# Minibinder substitutions against phosphoribosyl-AMP cyclohydrolase

A glutamate projecting from an alanine-rich helix marked the site on the target, phosphoribosyl-AMP cyclohydrolase from Sphingomonadaceae, against which a 64-residue minibinder was modelled. Every structure and binding outcome here came from computational prediction, not measurement.

Target sequence: MTHSRDMGLTLDPKFDSAGLLTAVVTDRVSGDVLMVAHMNAEALAETQATGEAHFWSRSREKLWKKGETSGNVLRVAELRIDCDQDAVWVIVDAAGPACHTGERTCFFRRIEGGKLVPAE

Starting binder: NEGLTEEQKIEKARKLTKELIRVSAKFIAALQSGKLSPGQERRYAEALPMFINETLNQIRYALQ

Computed backbone of the complex, before any changes:
């Protein structure tokens, strides 16, 4: 049936040289981008299995579940993957702020004139 | 594997093999726990082959 990563229906993610995929997380209702992070194979599998978003911290070299301590988990409504399978789109219902700063999204600042300004 | 010595490639493959075993055991334990709903059982069962396949791919790439 399928034999191509770009055209087929086989899940065959293309991890980078560090064993990672980019994960783009959006809110299901608003469509807003909440955060961007990385997943290794374990994080993707945990996300699929549990229905709650898990990521890989490059700096801590550790699996982490978003909201494990705070309760602000990202409940997966849908997972999508891009055409060459090197990025995952995680569509979620967020239980609370998606950013560790307490902000609803991690994209709370605009770049204007070489400076950062509040986006909202 | 650009720039890796043969020893480094084998060590990378060894580490990936340990992760393959550890994570697979975790998923199998969950499936055997009796604590999953039918929907959860299906999701764990579907995620396990994906994880195994991807980790095997990474082991093969590490040894090239």
């Amino acid at each position: 049936m399928t034999h191509s990563r770009d055209m087929g229906l086989t899940l065959d993610p293309k991890f980078d040289s560090a064993g990672l995929l980019t994960a783009v997380v959006t809110d299901r209702v608003s469509g807003d981008v909440l955060m961007v992070a990385h997943m290794n194979a374990e994080a993707l599998a945990e996300t699929q299995a549990t229905g709650e978003a898990h990521f890989w911290s490059r700096s801590r070299e550790k699996l982490w579940k978003k909201g494990e301590t705070s309760g602000n988990v990202l409940r997966v409504a849908e997972l999508r993957i891009d055409c060459d399978q090197d990025a995952v789109w995680v569509i979620v219902d967020a239980a609370g702020p998606a950013c560790h700063t307490g902000e609803r999204t991690c994209f709370f600042r605009r770049i204007e004139g070489g400076k950062l300004v509040p986006a909202e | 594997n650009e720039g890796l010595t043969e020893e480094q490639k084998i060590e990378k493959a060894r580490k990936l093999t340990k992760e393959l075993i550890r994570v697979s055991a975790k998923f199998i334990a969950a499936l055997q726990s009796g604590k999953l709903s039918p929907g959860q059982e299906r999701r764990y069962a579907e995620a396990l082959p994906m994880f195994i396949n991807e980790t095997l791919n990474q082991i093969r790439y590490a040894l090239q």

In the starting model, the binder's first helix formed salt bridges from Arg22 to target Glu42 and from Lys26 to target Glu42 and Glu46, while its Val23 and Phe27 rested against the same target helix. The binder's second helix laid Arg43, Tyr44, Ala47, Met50 and Phe51 along the face containing target Ala41, Ala45 and Ala49. Binder Glu54 reached the neighbouring target loop at Pro13 and Phe15. Each mutant was made from the incumbent, the best design up to that point, and compared with it.

Mutant 1. Of the incumbent and the R43S/F51Q mutant, the better predicted binder was the incumbent, by far. Binder Arg43 had hydrogen-bonded to the backbone of target Ala49, and binder Phe51 had covered target Ala41, Glu42 and Ala45. The mutant could not be placed reliably on the target. Losing a hydrogen bond and an aromatic surface together plausibly unseated the second helix, but their contributions could not be separated.

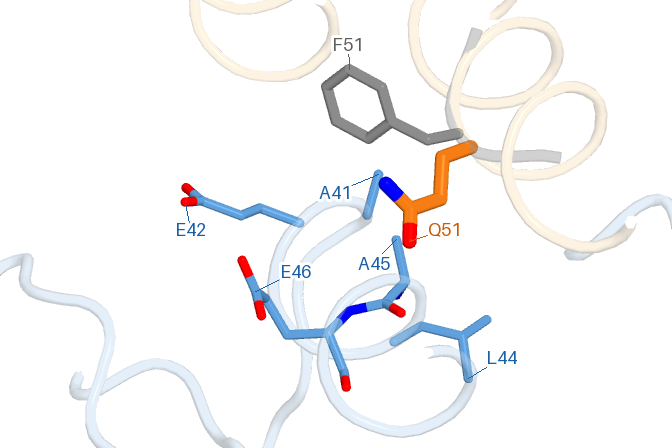
F51Q laid onto the earlier design's pose, with the old side chain gray, the new one orange, and target residues including Ala41, Glu42 and Ala45 blue. These views use one predicted model apiece and draw its polar contacts as dashes; a bond that most other predictions lack is treated as absent in the text.

Mutant 2. Relative to the incumbent, G39E with P49I strengthened the predicted association, and both substitutions were carried forward. Neither second-helix position made a lasting target contact before or after, so contacts did not explain the gain. Glycine and proline both tend to destabilize helices, and replacing them may have steadied this one.

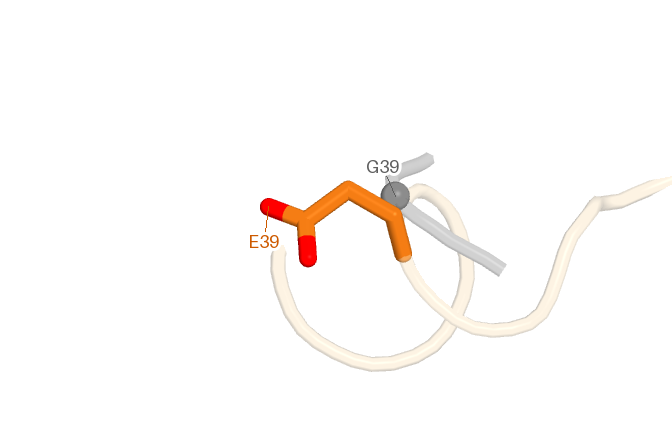
G39E on the binder, with no target residue close enough to be drawn.

Mutant 3. The predicted effect of R22V with Q58L was strongly unfavorable for binding. Binder Val22 gave up the salt bridge to target Glu42. On the binder's second helix, Gln58 had only grazed target Phe15 and Gly19, whereas Leu58 packed against Phe15; binder Glu54 also came against target Asp12. The lost bridge or the crowding of two acids may have contributed, but neither substitution was tested alone.

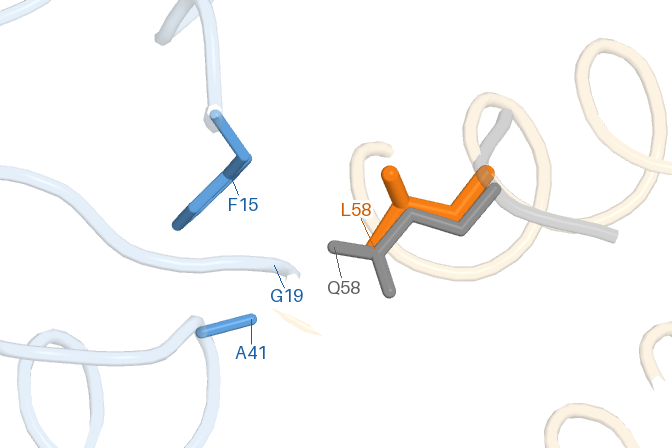
Q58L beside target Phe15, Gly19 and Ala41.

Mutant 4. K12M with F51L came out a loser for predicted binding. Binder position 12, on the first helix, stayed clear of the target. Binder Phe51 had touched target Ala41 and Glu42 in the incumbent, but Leu51 reached only Ala41, although binder Met50 picked up target Pro13. The smaller coverage of leucine was the likelier cause.

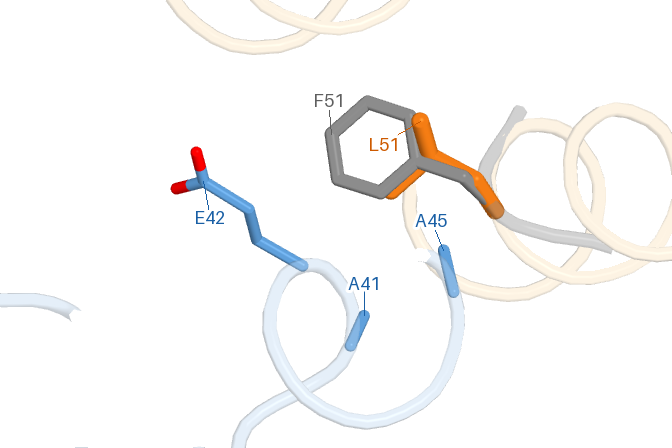
F51L facing target Ala41, Glu42 and Ala45.

Mutant 5. Between the incumbent and the M50H/E54K mutant, the prediction favored the incumbent. Binder Lys54 turned a like-charge approach to target Asp12 into a salt bridge and hydrogen-bonded to the Pro13 backbone, but came close to the target's positive Arg5. Binder Met50 had spanned target Leu11, Leu44 and Ala45, while His50 kept only Leu11. A rigid, polar ring in this hydrophobic patch may have cost more than the new polar contacts returned.

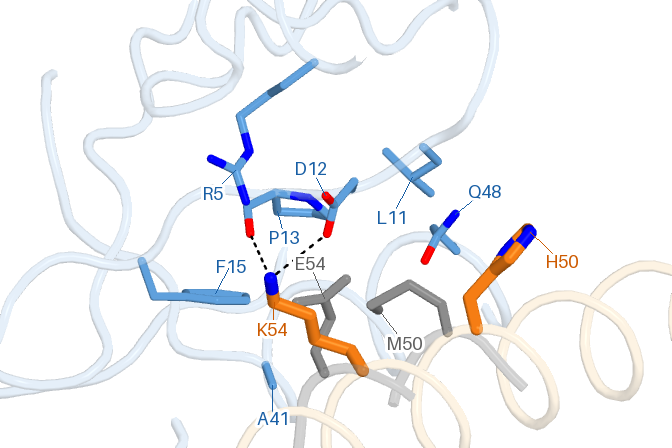
M50H and E54K among target residues including Arg5, Leu11, Asp12, Pro13 and Phe15.

Mutant 6. Compared with the incumbent, E19R with F51V weakened the modelled association. On the binder's first helix, Arg19 removed a negative charge near target Glu42, but formed no salt bridge and merely brushed target Asn40 and Trp56. Binder Val51 touched target Ala41 and Ala45 but lost Glu42, and binder Met50 gained target Pro13. Short, branched valine was probably a poor stand-in for the ring.

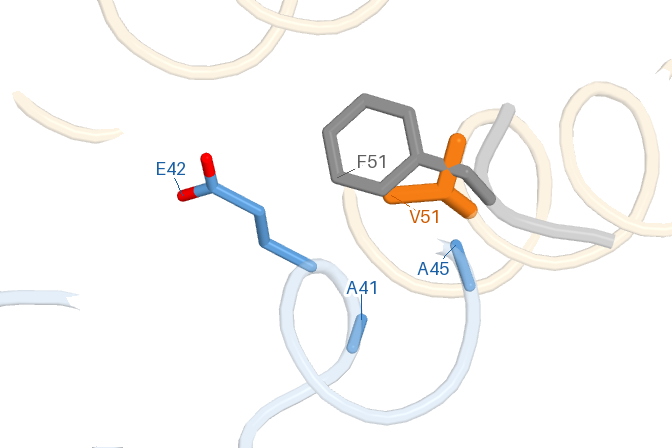
F51V opposite target Ala41, Glu42 and Ala45.

Mutant 7. For F51K alone, the computed effect on binding was highly unfavorable. Where binder Phe51 had lain against target Ala41 and Glu42, lysine left no dependable bound arrangement. This isolated position 51 as important, and suggested that nonpolar coverage there mattered more than a positive charge near target Glu42.

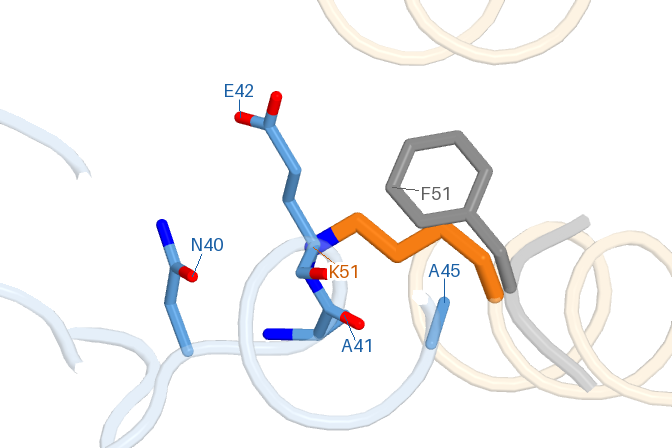
F51K laid onto the earlier design's pose, near target Asn40, Ala41, Glu42 and Ala45.

Mutant 8. Y44I with M50V was a heavy loser in predicted binding. Binder Tyr44 had rested on target Ala49, and binder Met50 on target Leu11, Leu44 and Ala45; the mutant's placement was too uncertain to assign contacts. Both replacements were shorter and branched near the backbone, which could have reduced reach and helix stability.

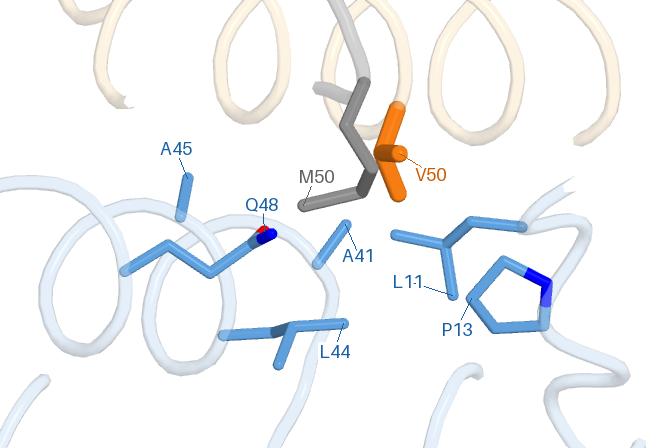
M50V with target residues including Leu11, Leu44, Ala45 and Gln48.

Mutant 9. Of the incumbent and the K12E/Y44W mutant, the incumbent was expected to bind better. Binder position 12 again made no steady contact. Binder Trp44 kept tyrosine's packing on target Ala49, added Thr50, and hydrogen-bonded to the Ala49 backbone, while binder Arg43 lost its own bond to that backbone. The larger ring may have displaced a useful interaction, though an indirect effect of K12E remained possible.

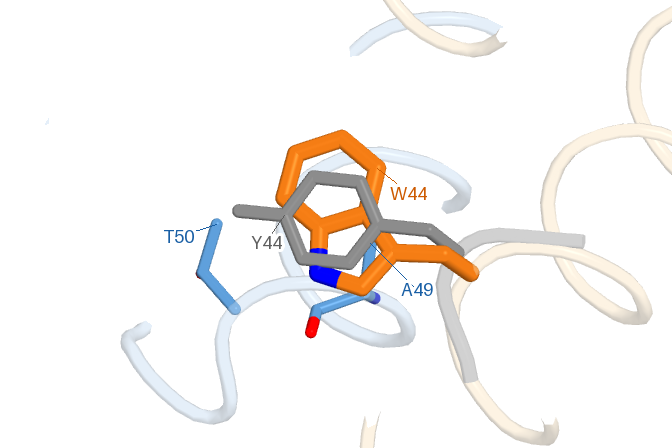
Y44W next to target Ala49 and Thr50.

Mutant 10. Relative to the incumbent, K26V weakened the predicted association. Binder Lys26 had bridged target Glu42 and Glu46, whereas Val26 scarcely reached Glu46. As the only substitution, it pointed to the value of a long, positive side chain between these two acids.

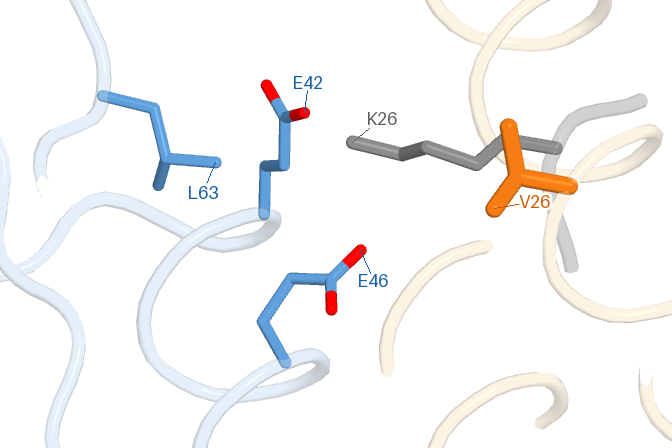
K26V near target Glu42, Glu46 and Leu63.

Mutant 11. The computed effect of Q32M with Y61R was favorable for binding, and this mutant became the incumbent. Neither binder position, 32 on the first helix or 61 on the second, held a steady target contact before or after. Binder Met50 gained packing on target Pro13 and Phe15, so the binder may have settled differently against the loop, but the contacts did not show which substitution was responsible.

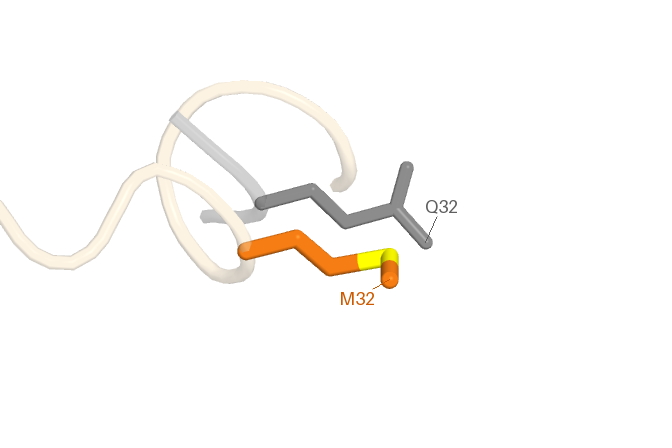
Q32M on the binder, with no target residue near enough to be drawn.

Mutant 12. R22L with E54D was about neutral for predicted binding, and the incumbent stayed. Binder Leu22 lost the salt bridge to target Glu42, and binder Asp54 touched target Pro13 and Phe15 where Glu54 had touched Phe15 and Ala41. Among other shifts, binder Asn57 gained a hydrogen bond to target Asp12, and binder Met50 exchanged target Pro13 and Phe15 for Gln48. The Arg22 bridge thus appeared dispensable, or at least open to compensation, and its loss might not explain mutant 3.

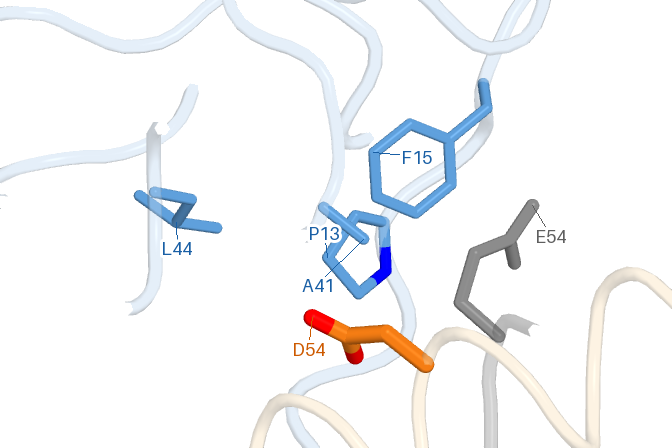
E54D beside target Pro13, Phe15, Ala41 and Leu44.

Mutant 13. Between the incumbent and the E54I mutant, the better predicted binder was the mutant, which was carried forward. Binder Glu54 had contacted target Phe15 and Ala41, while Ile54 nestled against Leu11, Pro13 and Phe15. Binder Met50 shifted from target Pro13 and Phe15 to Gln48, and binder Arg43 and Phe51 gained packing on target Ala49 and Ala45, respectively. Isoleucine probably suited the nonpolar side chains of this loop better than a carboxylate did.

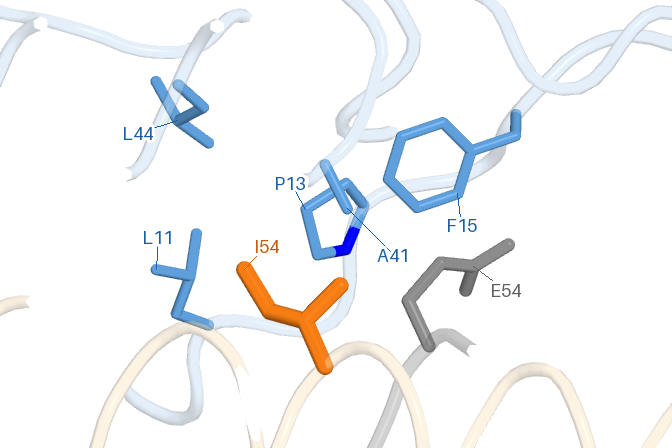
E54I with target Leu11, Pro13, Phe15, Ala41 and Leu44.

Mutant 14. Made on the new incumbent, F51K greatly weakened the modelled association. Binder Lys51 retained the contacts of Phe51 with target Ala41 and Ala45, but neither packed against Glu42 nor formed a salt bridge with it. The added loop packing apparently could not make up for the missing ring.

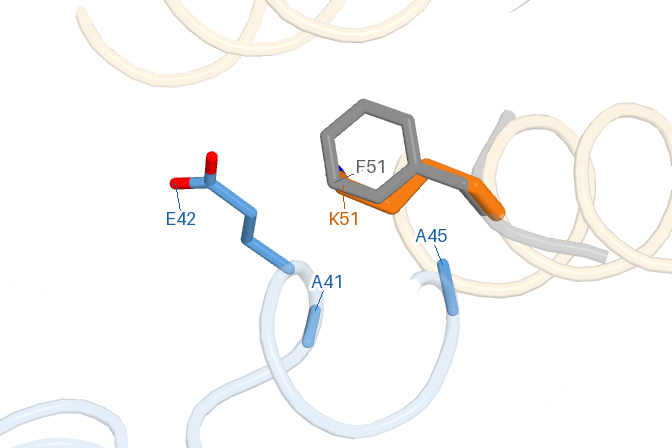
F51K facing target Ala41, Glu42 and Ala45.

Mutant 15. The predicted effect of Y44S with A47Y was very unfavorable for binding. Binder Ser44 no longer reached target Ala49. Binder Ala47 had fitted against target Ala45, Gln48 and Ala49, but Tyr47 lost Ala45, and binder Arg43 lost both its hydrogen bond and its packing at target Ala49. Added bulk where the helices approached closely may have pried them apart, compounding the removal of the Tyr44 ring.

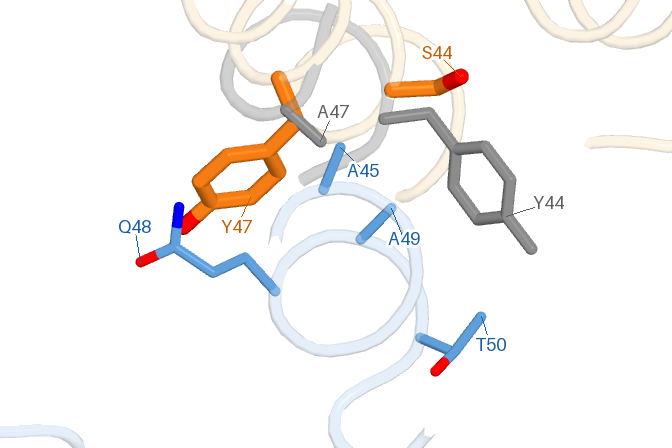
Y44S and A47Y opposite target Ala45, Gln48, Ala49 and Thr50.

Mutant 16. F51Y with I54W lost by a wide margin in predicted binding. Binder Tyr51 kept target Ala41 and Glu42 but not Ala45, and binder Trp54 kept target Phe15 while trading Leu11 and Pro13 for Ala41. Two other contacts present in the incumbent also disappeared: binder Gln58 on target Phe15, and a salt bridge from binder Arg61 to target Asp12. Tryptophan may have been too large for the loop, although the added hydroxyl could also have interfered.

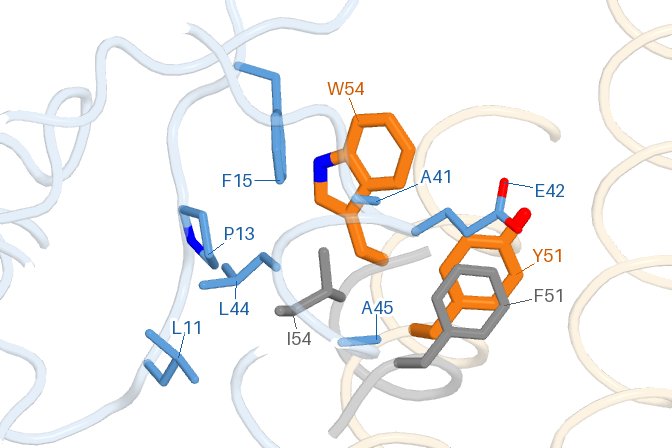
F51Y and I54W among target residues including Leu11, Pro13, Phe15, Ala41, Glu42 and Ala45.

Mutant 17. Of the incumbent and the Y44E/F51M mutant, the incumbent was by far the better predicted binder. Binder Glu44 only skimmed target Ala49, and binder Met51 kept target Ala45 but lost Ala41 and Glu42. Binder Phe27 also left target Ala49. New contacts from binder Asn57 to target Asp12 and binder Arg61 to target Arg5 seemingly did not offset the loss of two aromatic rings.

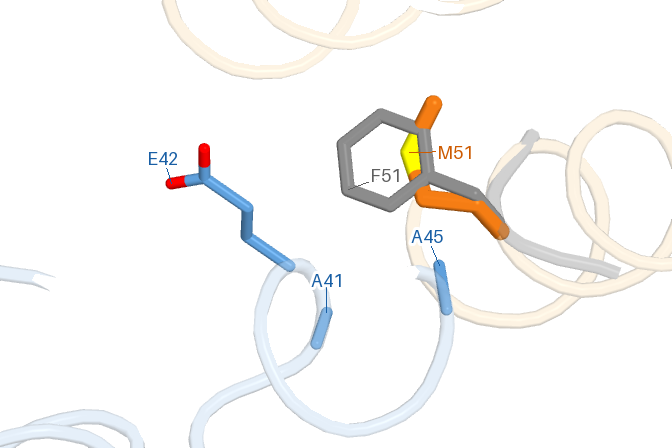
F51M near target Ala41, Glu42 and Ala45.

Mutant 18. Relative to the incumbent, L4M left the predicted association essentially unchanged and was not kept. Binder position 4 lay in a loop and engaged the target with neither side chain, consistent with a conservative exchange outside the interface.

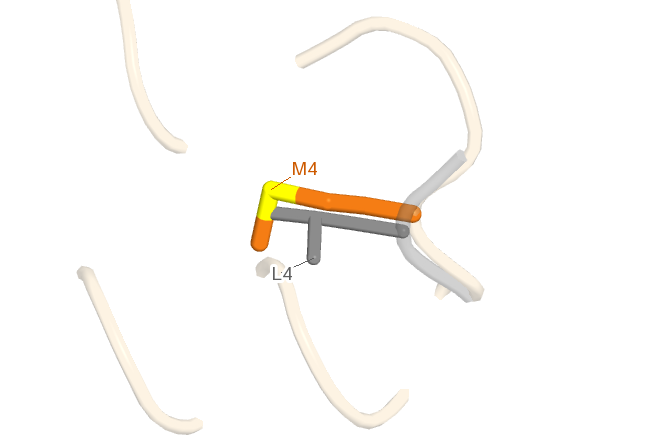
L4M on the binder, with no target residue close enough to be drawn.

Mutant 19. The computed effect of R43K with R61K was roughly neutral for binding, so the incumbent remained. Binder Lys43 still leaned on target Ala49 but lacked arginine's backbone hydrogen bond. Binder Lys61, like Arg61, bridged to target Asp12 while lying near Arg5. Long, positive side chains seemed sufficient at both positions, even without that hydrogen bond.

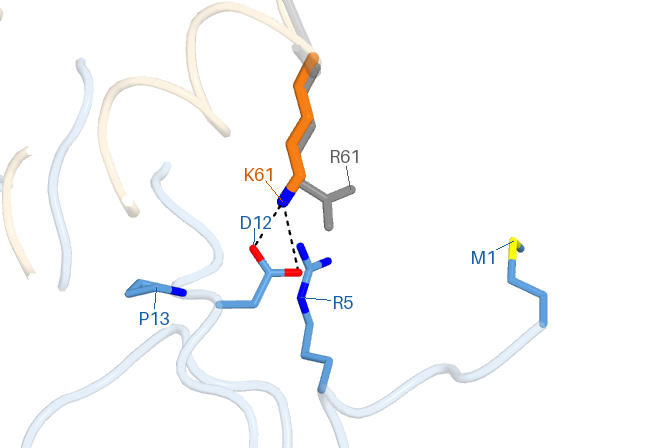
R61K beside target Met1, Arg5, Asp12 and Pro13.

The best design overall was mutant 13, which carried G39E, P49I, Q32M, Y61R and E54I. It was predicted to bind far better than the starting binder, with a confidently modelled interface.

Final binder: NEGLTEEQKIEKARKLTKELIRVSAKFIAALMSGKLSPEQERRYAEALIMFINITLNQIRRALQ

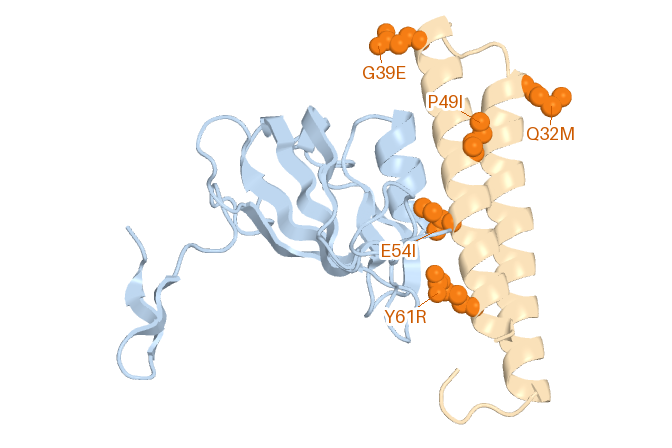
The whole final complex, with the target pale blue, the binder pale orange, and side chains that differ from the start as orange spheres.

The predictions favored a binder with a nonpolar face over the target's alanine-rich helix and adjoining loop. Binder Phe51, on target Ala41, Glu42 and Ala45, had the strongest support: every mutant replacing it fared worse, although only lysine was tested alone. At binder position 54, a medium-sized hydrophobic side chain, isoleucine, was preferred against target Leu11, Pro13 and Phe15. Paired substitutions suggested, less firmly, keeping the binder's flexible Met50 at target Leu11 and Leu44, small Ala47 where the helices met, and Tyr44 at target Ala49.

Around that core, the predictions favored positive binder Lys26 between target Glu42 and Glu46, and accepted arginine or lysine at binder positions 43 and 61. Substitutions away from direct contact also helped, including the joint removal of a glycine and a proline from the second helix. The binder changes to avoid, by these predictions, were charge or reduced coverage at 51, a short nonpolar residue at 26, and probably shorter or polar residues at 50 and large rings at 47 or 54.